# Minibinder variants against a thioesterase domain-containing protein

The target is a thioesterase domain-containing protein, possibly a single domain of it. Its site consists of an exposed β-strand edge, an adjacent helix, and nearby strand and loop residues.

Target sequence: MEVRTHRLADRNLVGEVVEAEEGYARIVLKTTKQMAVDELGLVHGGFTFGAADLAAMVAVNHPNVVLYRAEVRFTAPVRAGEVITAEARVEEREGRKVRVNVVAKTDRTVLEGVMHCYIPEKHVLEK

Starting minibinder, 78 residues: NLESILIVEFKDIERLDGDAFARAQRIVSESVNMGDQDGKHYRFDIIPVWSKRDGKVEKFIVKVYDENGNLIDEIEYR

The predicted pose of the binder on its target:
């Protein structure tokens, strides 16, 4: 399936799309020490969130898709060097709003929740 | 079992132009940074304040709520 959104996102920072089909996506983000917030290698939660967000955007797979609400739980820390796999599945569509379930894992769940996506008629950068 | 719960919502998403949306996205990054580390529950409402002069977003107010729905902080972004 052709990925129609986030085509220019840096895979080293937000992850790589390893599977995409209608209403579903799987992302792999290989974490690195530059993502760590301390000497113990704790990965900044923004990278875990970013992988889950990319998964949700690709699961919706519309060029205009944007996130307008997120409800997530960070359920375990990530240490630099671990690989995050994020999966997203569309649960419901209501007009221009799309509700997407997300989960991100290493050898354990590290994030789970819901991404609420919006599909405007025009790309948000178009006037 | 100290899980952090984060809710972030853009108010008036249907009315934001591209510049306003880019500013809001930076605020999301800040909100995630503030909310991801301490085992607490936060809700961040990102509220545009519209200029009467040109109809564009003048600033954002971020209202921060705890798990009981109490407003615990309010942050202005220009």
């Amino acid at each position: 399936m052709e990925v129609r959104t986030h085509r220019l996102a840096d895979r080293n920072l937000v992850g790589e799309v390893v599977e995409a089909e209608e209403g579903y996506a799987r992302i792999v983000l290989k974490t690195t020490k530059q993502m760590a917030v301390d000497e113990l290698g704790l990965v900044h939660g923004g990278f875990t969130f970013g992988a889950a967000d990319l998964a949700a955007m690709v699961a919706v797979n519309h060029p205009n898709v944007v996130l307008y609400r997120a409800e997530v739980r960070f359920t375990a820390p990530v240490r630099a060097g671990e690989v995050i796999t994020a999966e997203a599945r569309v649960e419901e569509r209501e007009g221009r709003k799309v509700r997407v379930n997300v989960v991100a894992k290493t050898d354990r769940t590290v994030l789970e929740g819901v991404m609420h996506c919006y599909i405007p008629e025009k790309h948000v950068l178009e006037k | 079992n100290l899980e952090s719960i984060l809710i972030v919502e853009f108010k008036d998403i249907e009315r934001l132009d591209g510049d306003a949306f880019a500013r809001a996205q930076r605020i999301v990054s800040e909100s995630v940074n503030m909310g991801d580390q301490d085992g607490k529950h936060y809700r961040f409402d990102i509220i545009p304040v519209w200029s009467k002069r040109d109809g564009k977003v003048e600033k954002f107010i971020v209202k921060v709520y705890d798990e009981n729905g109490n407003l615990i902080d309010e942050i202005e972004y220009r």

The binder's first strand pairs with the target's strand from Tyr68 to Phe74, while its first helix runs from target Val124 toward Phe49 and His44. Every structure and binding effect described here is computed rather than measured. Each mutant is built on the best binder so far, called the template, and compared with it.

## Mutant 1: Phe10→Ile

Binder Phe10, on the pairing strand, lies against target Tyr68 and shares a backbone hydrogen bond with it. The predicted effect of isoleucine on binding is strongly favorable, and this mutant becomes the template.

Ile10 keeps the same contacts, but others shift. Binder Glu14 gains a salt bridge to target Lys97, binder Phe21 meets target Tyr118, and binder Gln25 hydrogen-bonds to the backbone of target Leu67. Hydrogen bonds to target Val124 and His44 disappear, as does a contact with Phe74. The smaller, strand-favoring side chain may let the whole binder settle differently.

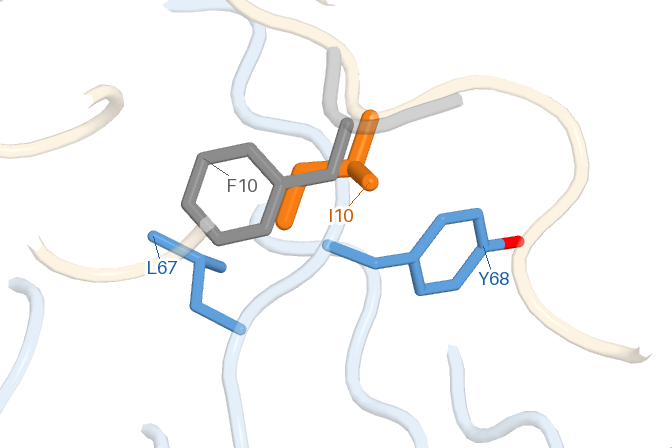
Phe10→Ile beside target Leu67 and Tyr68, with the old side chain gray, the new one orange and target residues blue. In every panel, a dashed line is a polar contact in that particular model; the text goes by what most predictions agree on, which may be fewer bonds.

## Mutant 2: Val28→Phe

On the binder's helix, Val28 only grazes target Leu67. With phenylalanine, predicted affinity rises, and the mutation is kept.

The ring reaches target Phe49 and the strand from Leu67 to Ala70, probably filling space that valine leaves open.

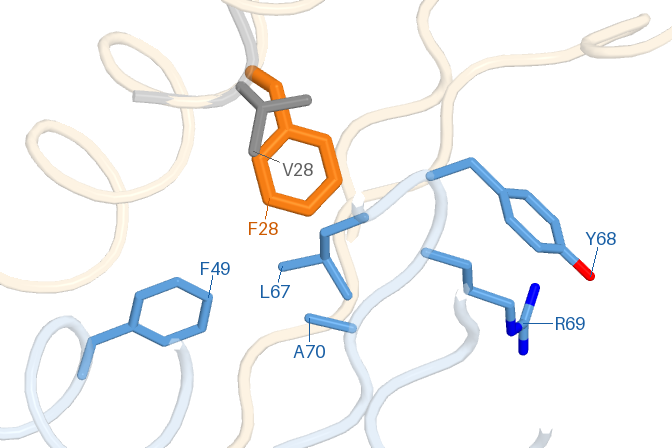
Val28→Phe with target Phe49 and Leu67 through Ala70.

## Mutant 3: Val8→Leu

Binder Val8 makes a backbone hydrogen bond with target Ala70. Modelled affinity with leucine stands about level with the template, which keeps valine.

The hydrogen bond persists, while binder Phe28 loses touch with target Ala70. Position 8 seems to contribute mainly through its backbone.

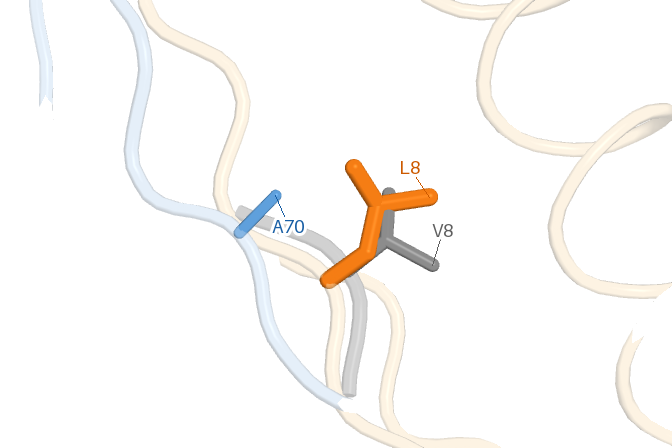
Val8→Leu opposite target Ala70.

## Mutant 4: Ile13→Val

Ile13, in a binder loop, rests on target Tyr68 and Tyr118. Valine has essentially no predicted effect on binding and is not adopted.

It still reaches both tyrosines, so the extra carbon appears dispensable. Elsewhere, binder Asp36 lets go of target Gly45.

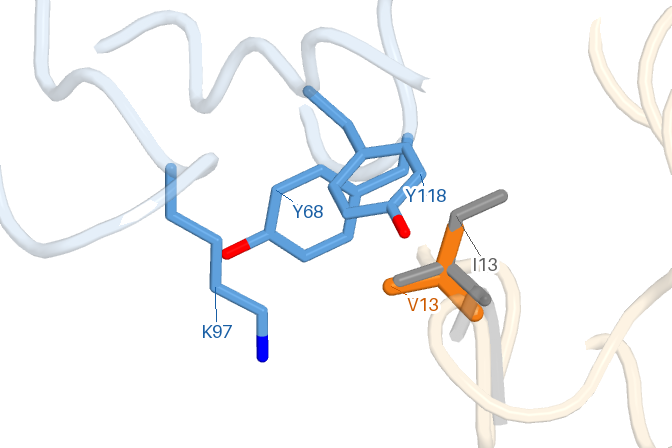
Ile13→Val near target Tyr68, Lys97 and Tyr118.

## Mutant 5: Asn33→Trp and Asp38→Pro

Binder Asn33, on the helix, touches target His44, whereas binder Asp38, in a loop, has no lasting target contact. Under the paired mutations, computed affinity moves upward, and both enter the template.

Trp33 spreads across target His44, Gly46 and Phe47. Pro38 finds no steady partner, and binder Asp36 stops resting against target Gly45. The indole may bury more surface, or proline may stiffen the loop, but neither mutation is tested alone.

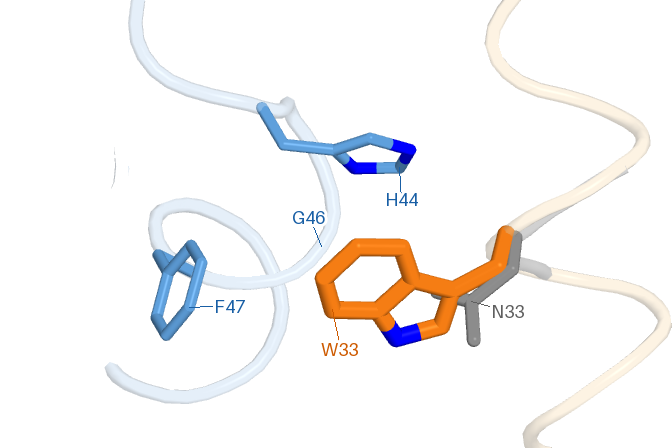
Asn33→Trp with target His44, Gly46 and Phe47.

## Mutant 6: Phe28→Tyr

Binder Phe28 sits against target Phe49 and Leu67 through Ala70. Predicted affinity with tyrosine stands below that of the template, so phenylalanine stays.

Tyr28 trades packing against target Ala70 for a hydrogen bond to its backbone. That bond may not repay the cost of stripping water from the hydroxyl.

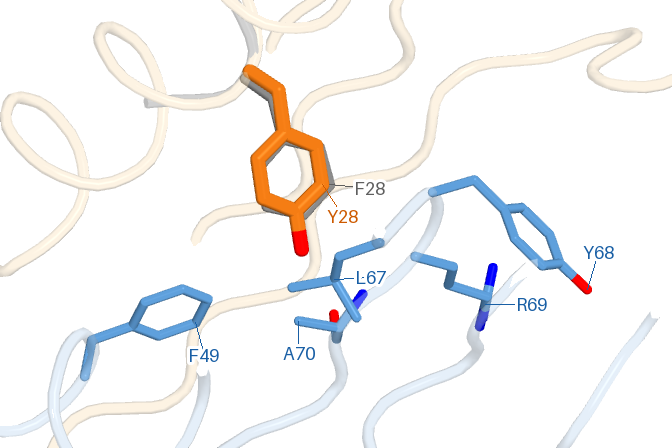
Phe28→Tyr beside target Phe49 and Leu67 through Ala70.

## Mutant 7: Ile10→Tyr

Binder Ile10 meets target Tyr68 through packing and a backbone hydrogen bond. Tyrosine's modelled effect on binding is strongly unfavorable, and the template is unchanged.

Tyr10 preserves these contacts and adds a hydrogen bond to the backbone of target Leu67, so contacts alone do not explain the drop. Since phenylalanine also ranks far below isoleucine, an aromatic ring probably fits poorly here.

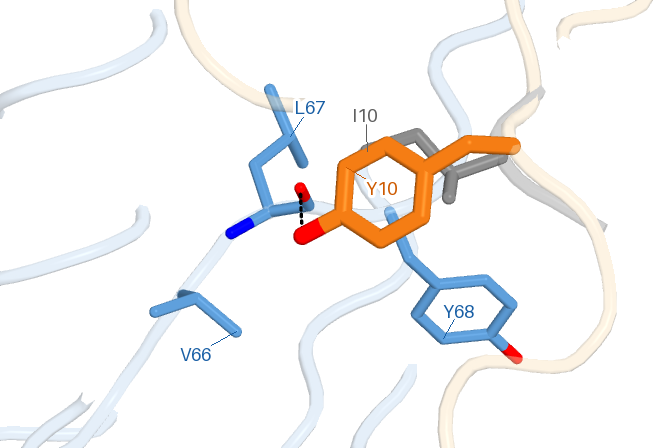
Ile10→Tyr with target Val66, Leu67 and Tyr68.

## Mutant 8: Val8→Leu

Binder Val8 still pairs with target Ala70, now in a template carrying Trp33 and Pro38. With leucine, predicted affinity hardly moves, and valine remains.

The backbone bond holds. Binder Phe28 again loses target Ala70, and binder Glu14 and Asp36 exchange packing partners to no evident advantage.

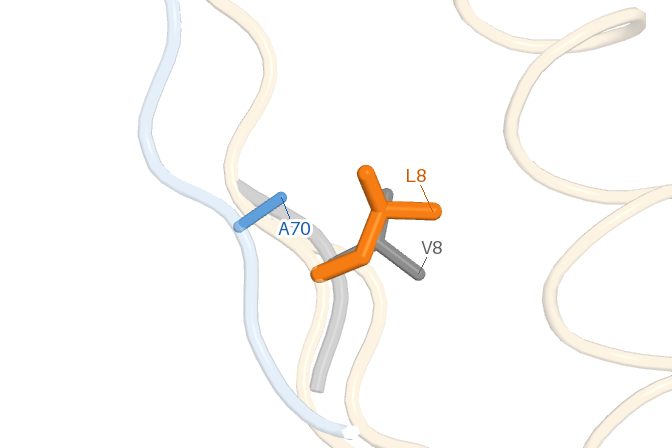
Val8→Leu next to target Ala70.

## Mutant 9: Ser4→Asn

Binder Ser4, early in the strand, shares a backbone hydrogen bond with target Phe74. Expected affinity with asparagine roughly matches the template's, so serine is retained.

Asn4 keeps the bond and also leans on target Phe74, while binder Asp36 shifts its packing from there to target His44 and Gly45. A polar amide probably gains little against this ring.

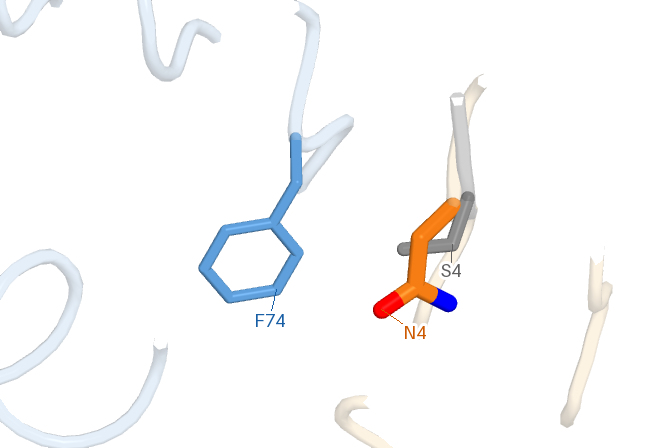
Ser4→Asn beside target Phe74.

## Mutant 10: Trp33→Tyr

Binder Trp33 covers target His44, Gly46 and Phe47. The computed effect of tyrosine on binding is negligible, and tryptophan stays.

Tyr33 touches only His44 of that patch. Tryptophan's wider reach therefore seems unnecessary and is a doubtful explanation for the gain in mutant 5.

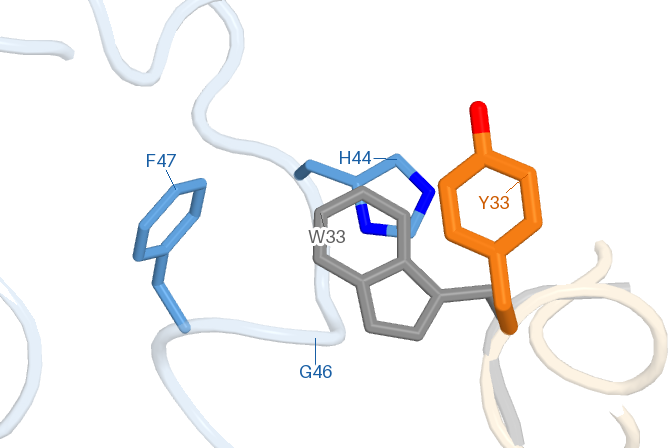
Trp33→Tyr near target His44, Gly46 and Phe47.

## Mutant 11: Val32→Tyr

Val32, on the binder's helix, contacts target Phe49. With tyrosine, predicted affinity falls sharply, and the mutation is dropped.

Tyr32 reaches target Gly46 as well as Phe49. The helices likely approach too closely here to accommodate a large ring with a polar tip.

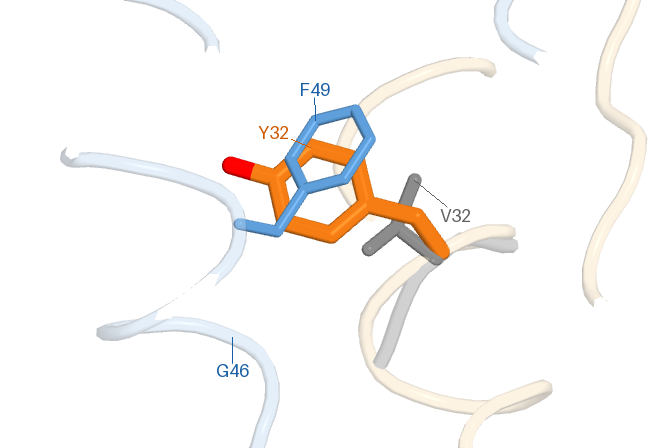
Val32→Tyr with target Gly46 and Phe49.

## Mutant 12: Phe28→Leu

Binder Phe28 spans target Phe49 and the strand from Leu67 to Ala70. Modelled affinity with leucine stands about level with the template, which retains phenylalanine.

Leu28 touches only target Leu67 and Tyr68, while binder Val8 now rests against target Ala70. Considering valine and tyrosine too, the position seems to need a nonpolar group larger than valine, aromatic or not.

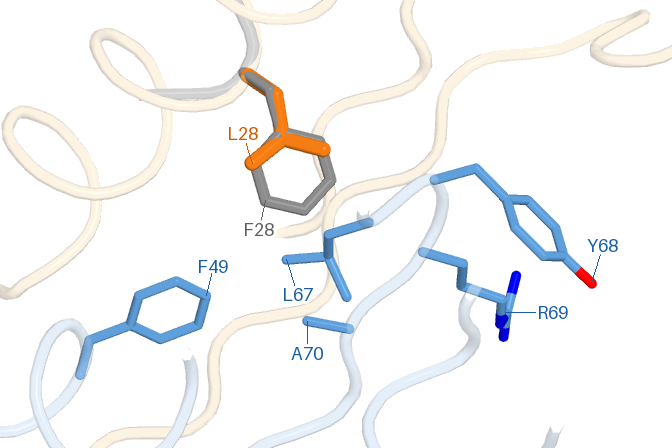
Phe28→Leu near target Phe49 and Leu67 through Ala70.

## Mutant 13: Phe21→Ile

Phe21, on the binder's helix, lies against target Val66, Tyr118, Pro120 and Val124. Isoleucine's predicted effect on binding is favorable, and it joins the template.

Ile21 retains only target Val66 and Val124, and binder Asp36 regains packing against target Gly45. The smaller footprint does not explain the gain, though a compact side chain may sit with less strain.

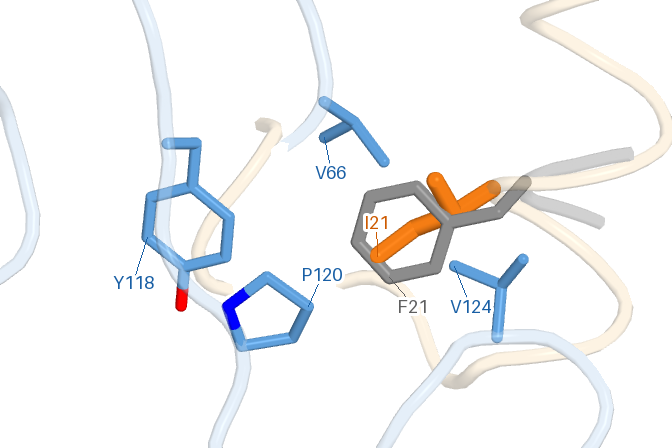
Phe21→Ile with target Val66, Tyr118, Pro120 and Val124.

## Mutant 14: Val8→Ile

Binder Val8 is hydrogen-bonded to target Ala70 through the main chain. With isoleucine, computed affinity is essentially unmoved, and valine stays.

The same bond forms, as it does with leucine, again suggesting that the backbone does the work.

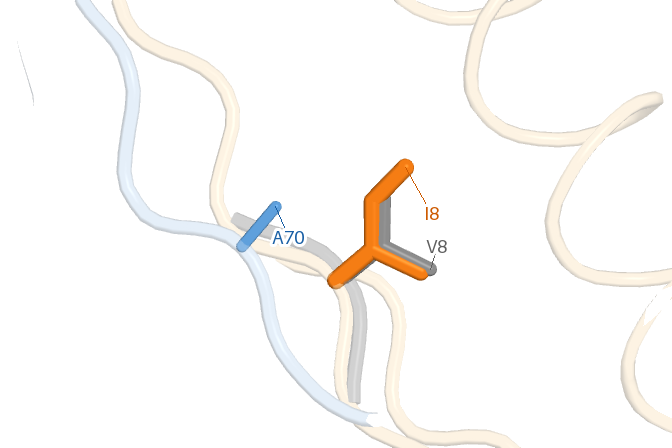
Val8→Ile opposite target Ala70.

## Mutant 15: Ser4→Met and Leu6→Tyr

Binder Ser4 and Leu6 pair with the backbones of target Phe74 and Val72, respectively, and Leu6 also leans on Phe74. Predicted affinity after both mutations stands below that of the template, so neither is kept.

The pairing survives and both new side chains touch target Phe74, while binder Asp36 loses packing against target Gly45. Crowding around Phe74 is plausible, but neither mutation can be singled out.

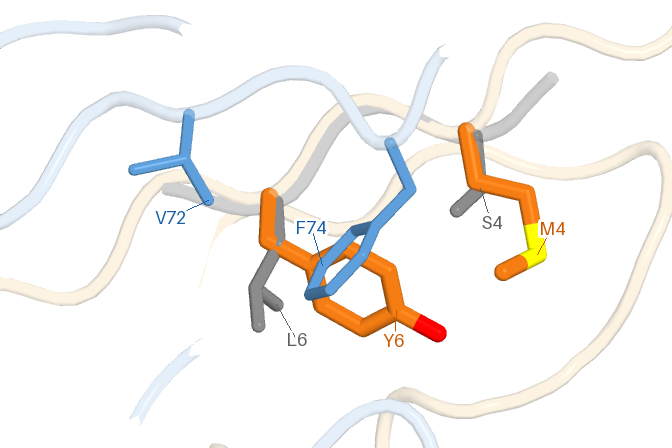
Ser4→Met and Leu6→Tyr beside target Val72 and Phe74.

## Mutant 16: Glu3→Met

Glu3, just before the binder's first strand, rests on target Thr75. Methionine has no appreciable predicted effect on binding and is not adopted.

Met3 merely brushes target Phe74, and binder Asp36 gains a hydrogen bond to target His44. This peripheral position appears to offer little for a nonpolar side chain to bury.

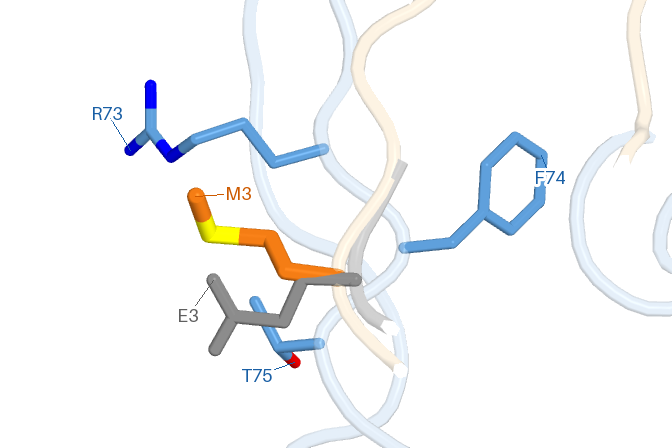
Glu3→Met near target Arg73, Phe74 and Thr75.

## Final design

The best design carries Phe10→Ile, Phe21→Ile, Val28→Phe, Asn33→Trp and Asp38→Pro. Its predicted binding is far better than that of the starting design, and its interface is modelled with confidence.

Final sequence: NLESILIVEIKDIERLDGDAIARAQRIFSESVWMGDQPGKHYRFDIIPVWSKRDGKVEKFIVKVYDENGNLIDEIEYR

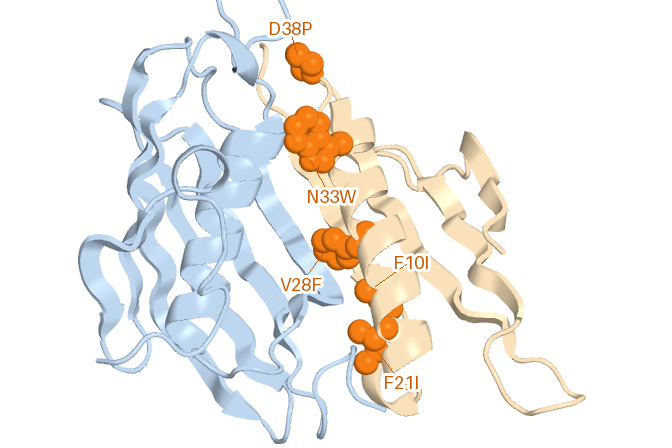
The final complex, with the target pale blue, the binder pale orange and side chains that differ from the start as orange spheres.

## What this target wants

The predictions favor a binder strand whose positions 4, 6, 8 and 10 pair with the backbones of target Phe74, Val72, Ala70 and Tyr68. In the best design, binder Glu9 and Glu14 add salt bridges to target Arg69 and Lys97, although neither glutamate is varied.

Among binder side chains, the predictions prefer isoleucine at 10 against target Tyr68, and at 21 against target Val66 and Val124. They favor phenylalanine or leucine at 28 over the target's strand, and a small valine at 32 against target Phe49. Tryptophan or tyrosine serves at 33, beside target His44, when accompanied by binder Pro38. Binder positions 3, 4, 8 and 13 tolerate the single mutations tried.

The predictions argue against aromatic rings at binder positions 10 and 21, tyrosine at 28 or 32, and methionine at 4 combined with tyrosine at 6. Added contacts alone are a poor guide here: nonpolar side chains sized to their space appear to matter more.